Researcher: The target is an archaeal hydrogenase protein, or possibly one domain of it: MCIAAPAKIVEINDNIATCDFGGVKQEAKLDLVEADIGSYVLIHSGYAIEVLTEEAAKESLNAWNELLEELENE

The starting binder is a nanobody: EVQLVESGGGLVQPGRSLTLSCAASGFTVSRSVMGWYRQAPGKQRELVALIFRDLTAYADSVKGRFTISRDNAKNSIYLQMNSLRPEDTALYYCAKIKKVNLFEASGEADYWGQGTQVTVSS

In silico complex, binder last:
Amino acid sequence: MCIAAPAKIVEINDNIATCDFGGVKQEAKLDLVEADIGSYVLIHSGYAIEVLTEEAAKESLNAWNELLEELENE
Amino acid sequence: EVQLVESGGGLVQPGRSLTLSCAASGFTVSRSVMGWYRQAPGKQRELVALIFRDLTAYADSVKGRFTISRDNAKNSIYLQMNSLRPEDTALYYCAKIKKVNLFEASGEADYWGQGTQVTVSS
């Protein structure tokens, strides 16, 4: 059960993106994708691994939240 | 019964460090999204850090100065606060976050601790 987190790029410095996730920020390396400020990405292990449309990012977040609900029910 | 108990707050001088602790019972922190929130007088409560598995994220105002961590064996989370500033003065809450929203600052927390006061003053 491995889940990547969706986030929005808000700043880029030296191939490292600052990404917004729920109002807090995390950094992601852009070595594996081509993305700009405003892009939605999936972040896994400190890397942006995929560029998403806004719709796909919302769907990814919904899946992420559904996983959290399932974990709480165990 | 879910309980969250914060500790480690206090009065410190600007530029100093402080570590907050949160002991959880009634659920497993390693399977949950956990966060630290703070509320300064006259302001809305804000999310300052969250942790889930290997994901950590921080508010802009604390990035590079604060570090959230988790000790699964103690069922606890921590907030290491370095280079403290007067604007960090607030009541700090540990929280279990139920949902994360991509565009909203605080998410939806369903359990809160009582808070621990951090005061940064000369």

Where is the site?

Modeller: It spans the target's strands around F21, K25 and Y40, nearby loops, and a helical surface running from E54 to E72. Both chains are numbered sequentially, with no antibody scheme. Every structure here, and every verdict on whether binding rises, falls or holds, is computed rather than measured.

Researcher: The first trial is V33L, in the binder's CDR1. Suppose I say it would impair recognition of the target. True?

Modeller: The starting design has no reliable pose, so V33's contacts are unknown. But not true; recognition is predicted to improve, and this becomes the current lead. L33 rests against target W64 and L68, which suggests that the longer side chain reaches a hydrophobic patch on the helix.

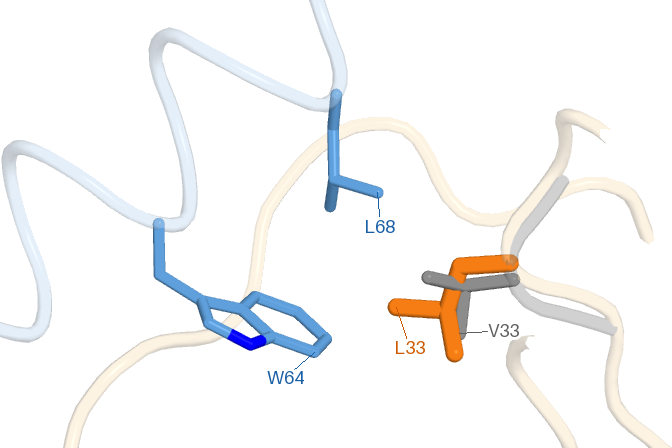
V33L is shown with target W64 and L68, the old side chain in gray, the new one in orange and target residues in blue. Here and below, any dashes link polar atoms that lie close in one sampled model; only those that persist from model to model count as bonds in the text.

Researcher: I'm curious whether L55M with A57L, in CDR2, leaves the target bound more firmly than the current lead does.

Modeller: Binder L55 lies against target F21 and W64, and binder A57 against target V24. No, far less firmly in the prediction, so both replacements are dropped. The variant cannot be placed with confidence. Leucine may crowd a space suited to alanine, but either change could be responsible.

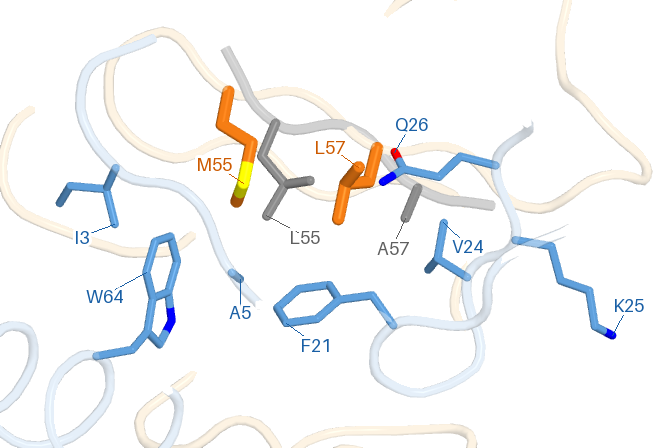
A57L and L55M are shown with target I3, A5, F21, V24, K25, Q26 and W64.

Researcher: What do V100Q and F103K, together in CDR3, do to binding?

Modeller: V100 contacts target F21, L61 and W64, and its backbone hydrogen-bonds to target N65. F103 lies on target K8 and Y40. The pair greatly weakens predicted binding and is not kept. No dependable pose emerges. Putting polar groups in place of two hydrophobic side chains probably costs packing, though their effects cannot be separated.

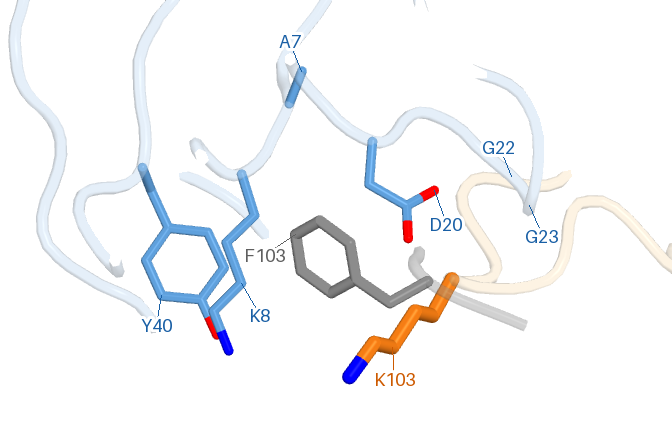
F103K, with the variant laid onto the earlier design's pose, is shown with target A7, K8, D20, G22, G23 and Y40.

Researcher: N101I, also in CDR3, would impair recognition. True?

Modeller: N101 only grazes target G22 and L61. Not true; predicted recognition stays about steady, and N101 remains. Isoleucine brushes the same residues and target G23, apparently burying little surface. Elsewhere, binder F103 gains a backbone hydrogen bond to target D20 but leaves target Y40, while binder D54 and L55 lose their packing on target C2 and W64, respectively. These shifts may offset one another.

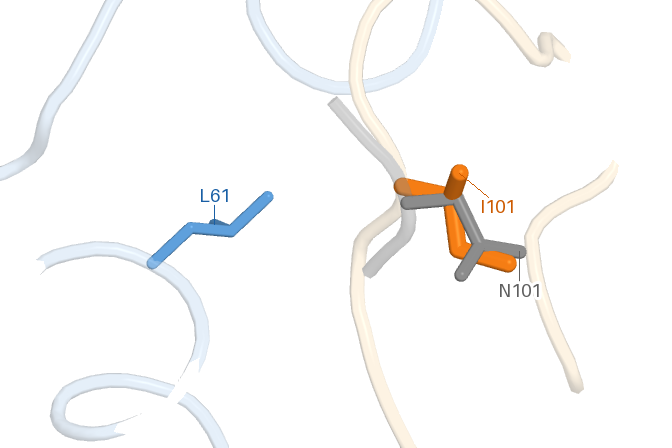
N101I is shown with target L61.

Researcher: Does L102I, next along the loop, leave the target bound more firmly?

Modeller: L102 sits against target Y40 and L61. Yes, more firmly as modelled, and the replacement joins the current lead. I102 keeps both partners and adds target P6, A7 and F21. Its neighbour F103 gains target A57, K58 and L61, although binder F52 loses target I3 and binder D54 loses target C2. Leucine and isoleucine are the same size, so the likely reason is shape: branching nearer the backbone seems to fit better between strands and helix.

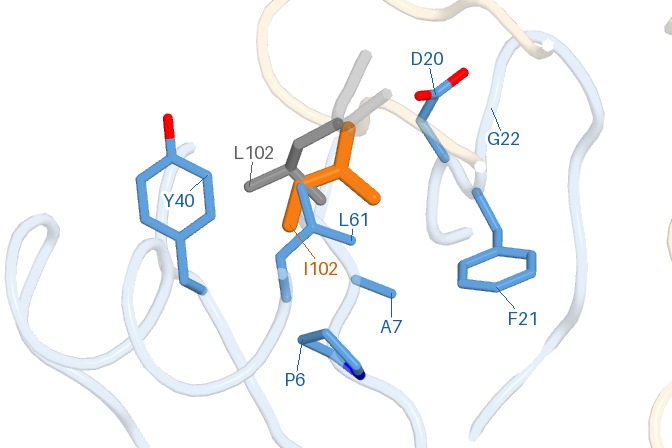
L102I is shown with target P6, A7, D20, F21, G22, Y40 and L61.

Researcher: What does Y58W in CDR2 do to binding?

Modeller: Y58 makes a backbone-to-backbone hydrogen bond with target K25. Nothing notable follows; computed binding holds steady, and tyrosine stays. Tryptophan preserves that bond and adds packing on target K25 and Q26. The main chain, common to both residues, probably matters more here than the ring.

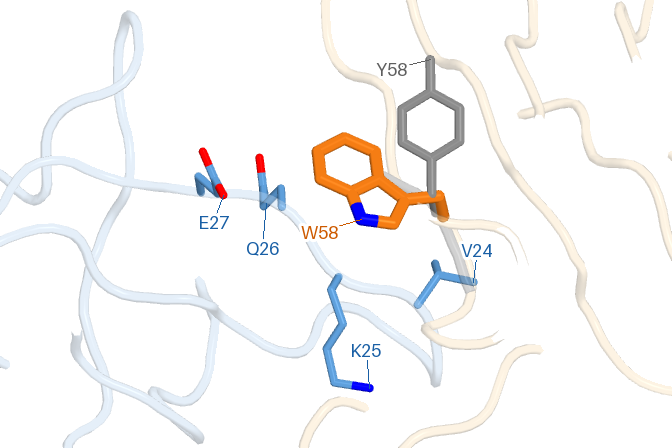
Y58W is shown with target V24, K25, Q26 and E27.

Researcher: R31N in CDR1, combined with A105G in CDR3, would impair recognition. True?

Modeller: R31 contacts target L71 and forms a salt bridge with target E74, while A105 shares a backbone hydrogen bond with target G23. Not true; recognition is expected to improve, and both replacements are carried forward. N31 still meets target L71, but the salt bridge is gone, G105 has no lasting contact, and binder I102 loses target L61. The contacts do not explain the gain, and neither replacement can take the credit alone.

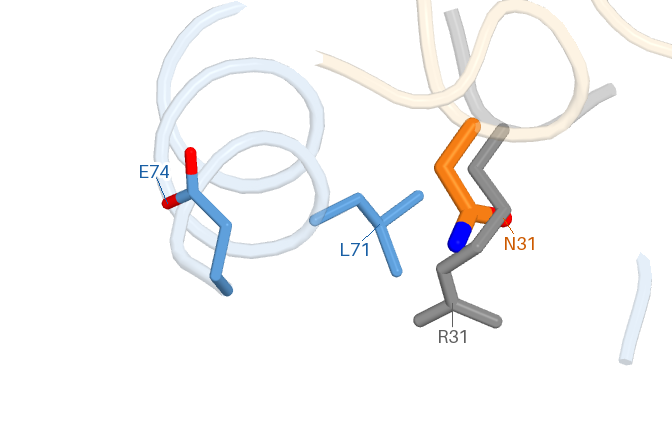
R31N is shown with target L71 and E74.

Researcher: I'd appreciate your insight on A59W in CDR2. Is the target held more firmly than by the current lead?

Modeller: A59 just brushes target V24. No, much less firmly by prediction, so alanine stays. Tryptophan makes only faint contact with target G23 and V24. Binder I102 regains target L61, and binder V100 loses target W64. The large, rigid ring may be hard to accommodate, but these contacts scarcely account for so large a drop.

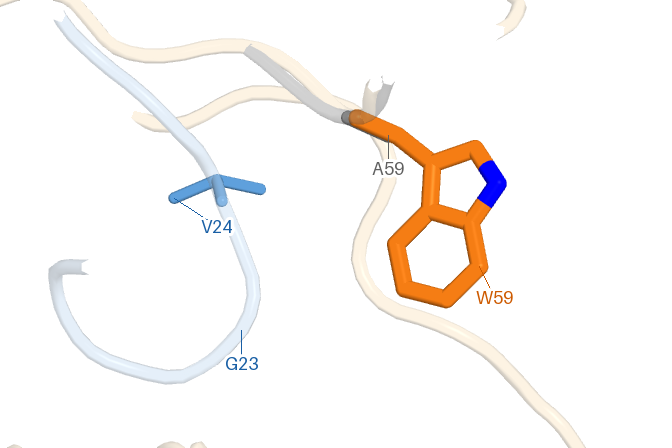
A59W is shown with target G23 and V24.

Researcher: What does G107A in CDR3 do to binding?

Modeller: G107 has no consistent contact with the target. The replacement strengthens predicted binding and enters the current lead. A107 only skims target G22, but binder G105 now makes the backbone hydrogen bond with target G23, and binder I102 returns to target L61. Binder K99 and V100 lose their packing on target N65 and W64, respectively. Alanine restricts the backbone more than glycine, so it may steady the loop in a useful shape.

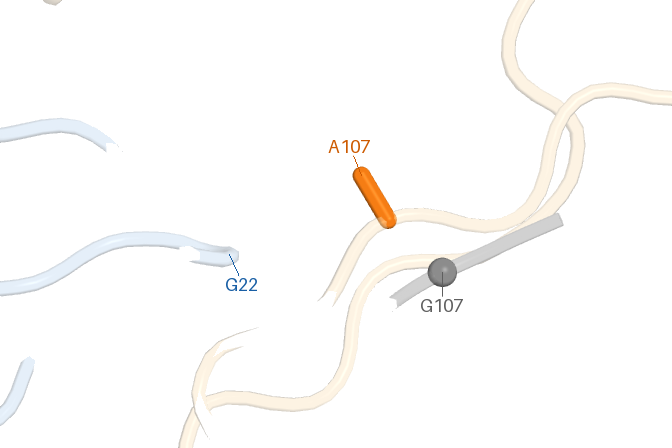
G107A is shown with target G22.

Researcher: L33R, back in CDR1, would impair recognition. True?

Modeller: L33 rests on target W64 and L68. True, modelled recognition is badly impaired, and leucine is retained. Arginine still touches both, and adds a hydrogen bond to target N65 and a salt bridge with target E72. Binder L55 picks up target Q26 and binder V100 target W64, but binder F52 loses target L71 and binder K96 stops packing against target E72. Burying a charge beside a hydrophobic patch plausibly costs more than the new bonds repay.

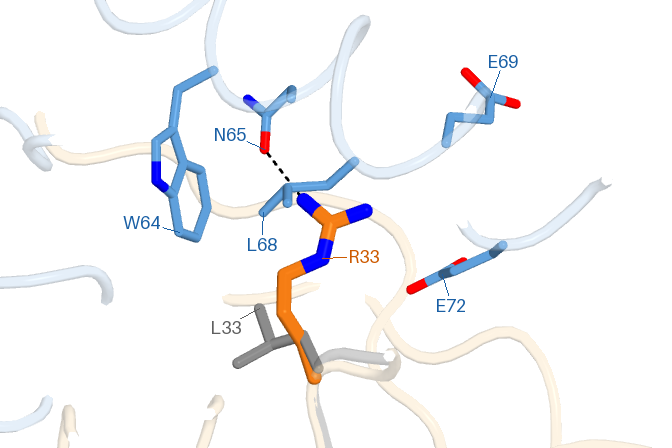
L33R is shown with target W64, N65, L68, E69 and E72.

Researcher: Would T56I in CDR2 leave the target bound more firmly?

Modeller: T56 has only glancing contact with target Q26. No, about as firmly in the prediction, so the current lead stands. Isoleucine touches that residue just as lightly, so its extra hydrophobic surface seems to have little to pack against.

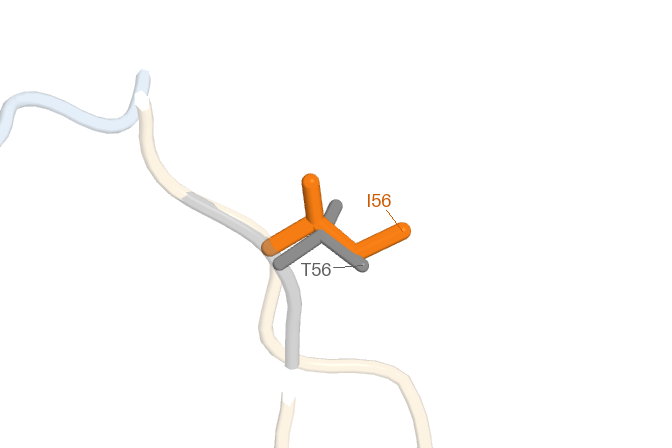
T56I is shown, with no target residue close enough to be drawn.

Researcher: What does a trial pairing L33M with I102F do to binding?

Modeller: L33 covers target W64 and L68, and I102 nestles among target P6, A7, F21, Y40 and L61. The pair sharply weakens computed binding and is set aside. M33 keeps leucine's partners and adds target F21, whereas F102 trades that residue for target D20 and A57. Binder K99 regains target N65, but binder G105 loses its bond to target G23. The bulkier ring may displace CDR3, though methionine could also contribute.

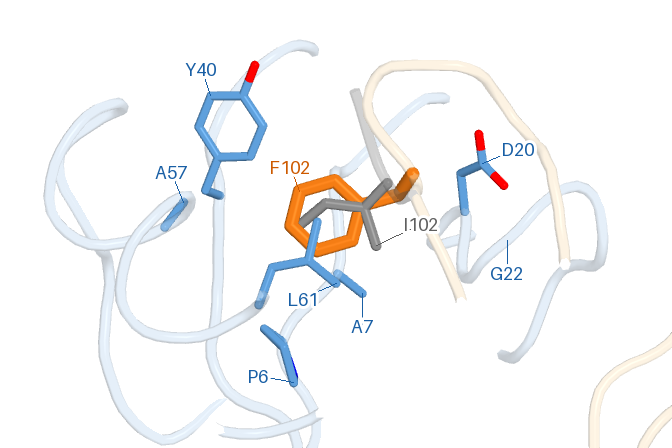
I102F is shown with target P6, A7, D20, G22, Y40, A57 and L61.

Researcher: R53T in CDR2, with F103Y in CDR3, would impair recognition. True?

Modeller: R53 lightly touches target M1, I3 and L71, and F103 lies against target Y40, A57, K58 and L61. True, recognition is predicted to suffer greatly, and neither replacement is kept. T53 grazes only target M1. Y103 loses target A57 but hydrogen-bonds to the backbone of target E54 and K58, and binder V100 regains target W64. The hydroxyl may be costly to bury, or the arginine may matter despite its light contacts; this trial cannot say which.

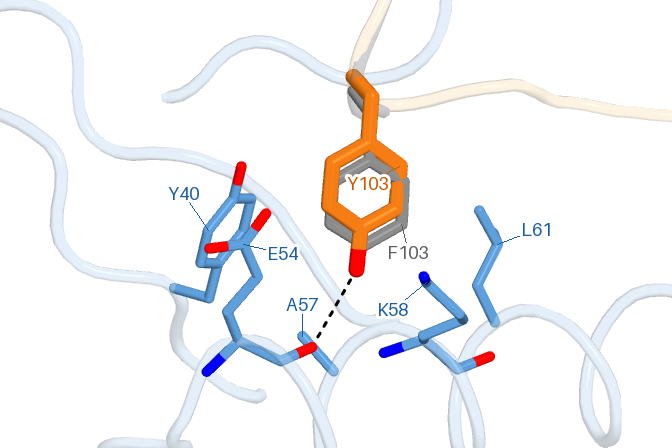
F103Y is shown with target Y40, E54, A57, K58 and L61.

Researcher: I'm curious whether A59M leaves the target bound more firmly.

Modeller: A59 is still only just in reach of target V24. No, about as firmly as modelled, and alanine remains. Methionine likewise skims that residue. Given the result with tryptophan, this position seems to tolerate a flexible chain but not a bulky ring.

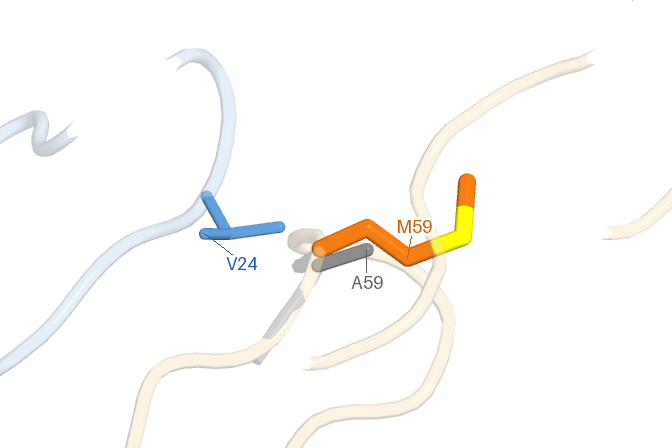
A59M is shown with target V24.

Researcher: What does V100I do to binding?

Modeller: In the current lead, V100 contacts target F21 and L61, with its backbone bonded to target N65. Nothing notable; predicted binding holds steady, and valine stays. Isoleucine retains all of that and adds target G22. Both side chains are hydrophobic and branch near the backbone, so they probably do the same job.

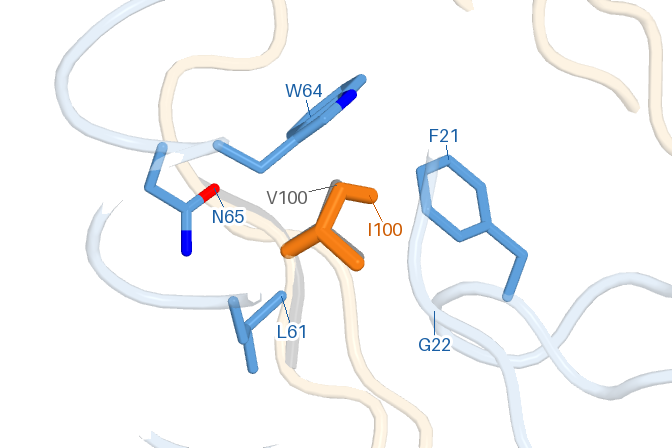
V100I is shown with target F21, G22, L61, W64 and N65.

Researcher: K99S in CDR3 would impair recognition. True?

Modeller: K99 makes only slight contact with target N65. Not true; recognition is expected to stay about level, and the current lead is unchanged. Serine brushes the same residue, suggesting that lysine's length and charge contribute little here.

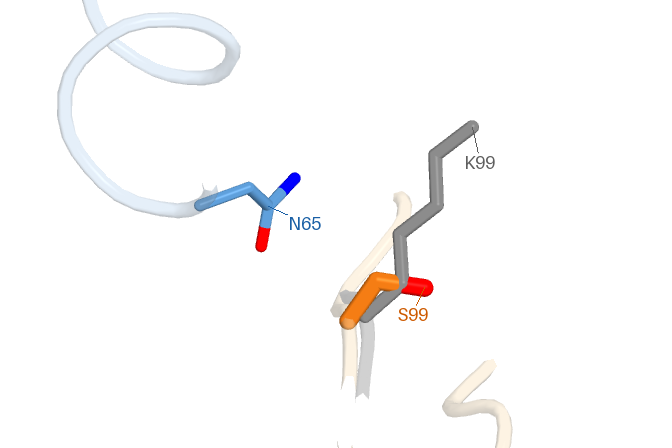
K99S is shown with target N65.

Researcher: Which variant ranks highest overall?

Modeller: The one carrying R31N, V33L, L102I, A105G and G107A. It has a confidently modelled interface and is predicted to bind far better than the start. Its sequence is: EVQLVESGGGLVQPGRSLTLSCAASGFTVSNSLMGWYRQAPGKQRELVALIFRDLTAYADSVKGRFTISRDNAKNSIYLQMNSLRPEDTALYYCAKIKKVNIFEGSAEADYWGQGTQVTVSS

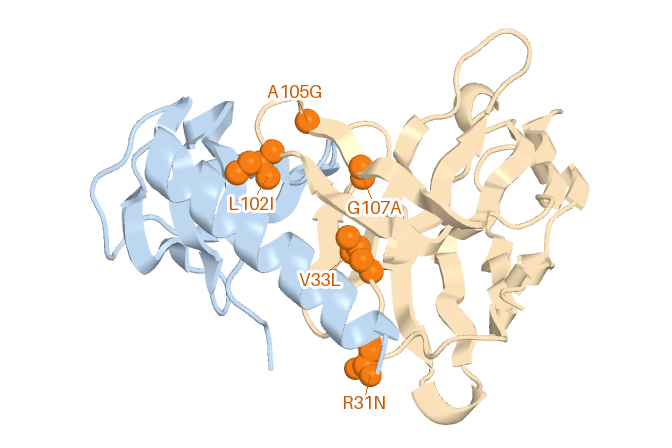
The whole final complex is shown with the target in pale blue, the binder in pale orange and the side chains that differ from the start as orange spheres.

Researcher: So what does this target want from a binder?

Modeller: The predictions favor closely fitted hydrophobic side chains. Binder L33 and F52 cover target W64 and L68. In CDR3, valine or isoleucine at 100, isoleucine at 102 and phenylalanine at 103 gather around target F21, Y40 and L61. Binder L47, L50, L55 and A57 cover the patch around target F21 and V24.

Backbone hydrogen bonds link binder Y58, V100 and G105 to target K25, N65 and G23, respectively, and alanine at binder 107 may support the CDR3 loop. Binder N31 and G105 are favored as a pair. Binder D60, K63 and K96 form salt bridges with target K25, E27 and E72, in that order, though no trial replaces them.

The predictions argue against arginine at binder 33 and tryptophan at 59. They also disfavor L55M with A57L, V100Q with F103K, L33M with I102F, and R53T with F103Y, each known only as a pair. The replacements tried at binder 56, 58, 99 and 101 make little difference. Overall, predicted binding seems to depend more on the shape of the nonpolar contacts than on added bulk or extra polar side-chain bonds.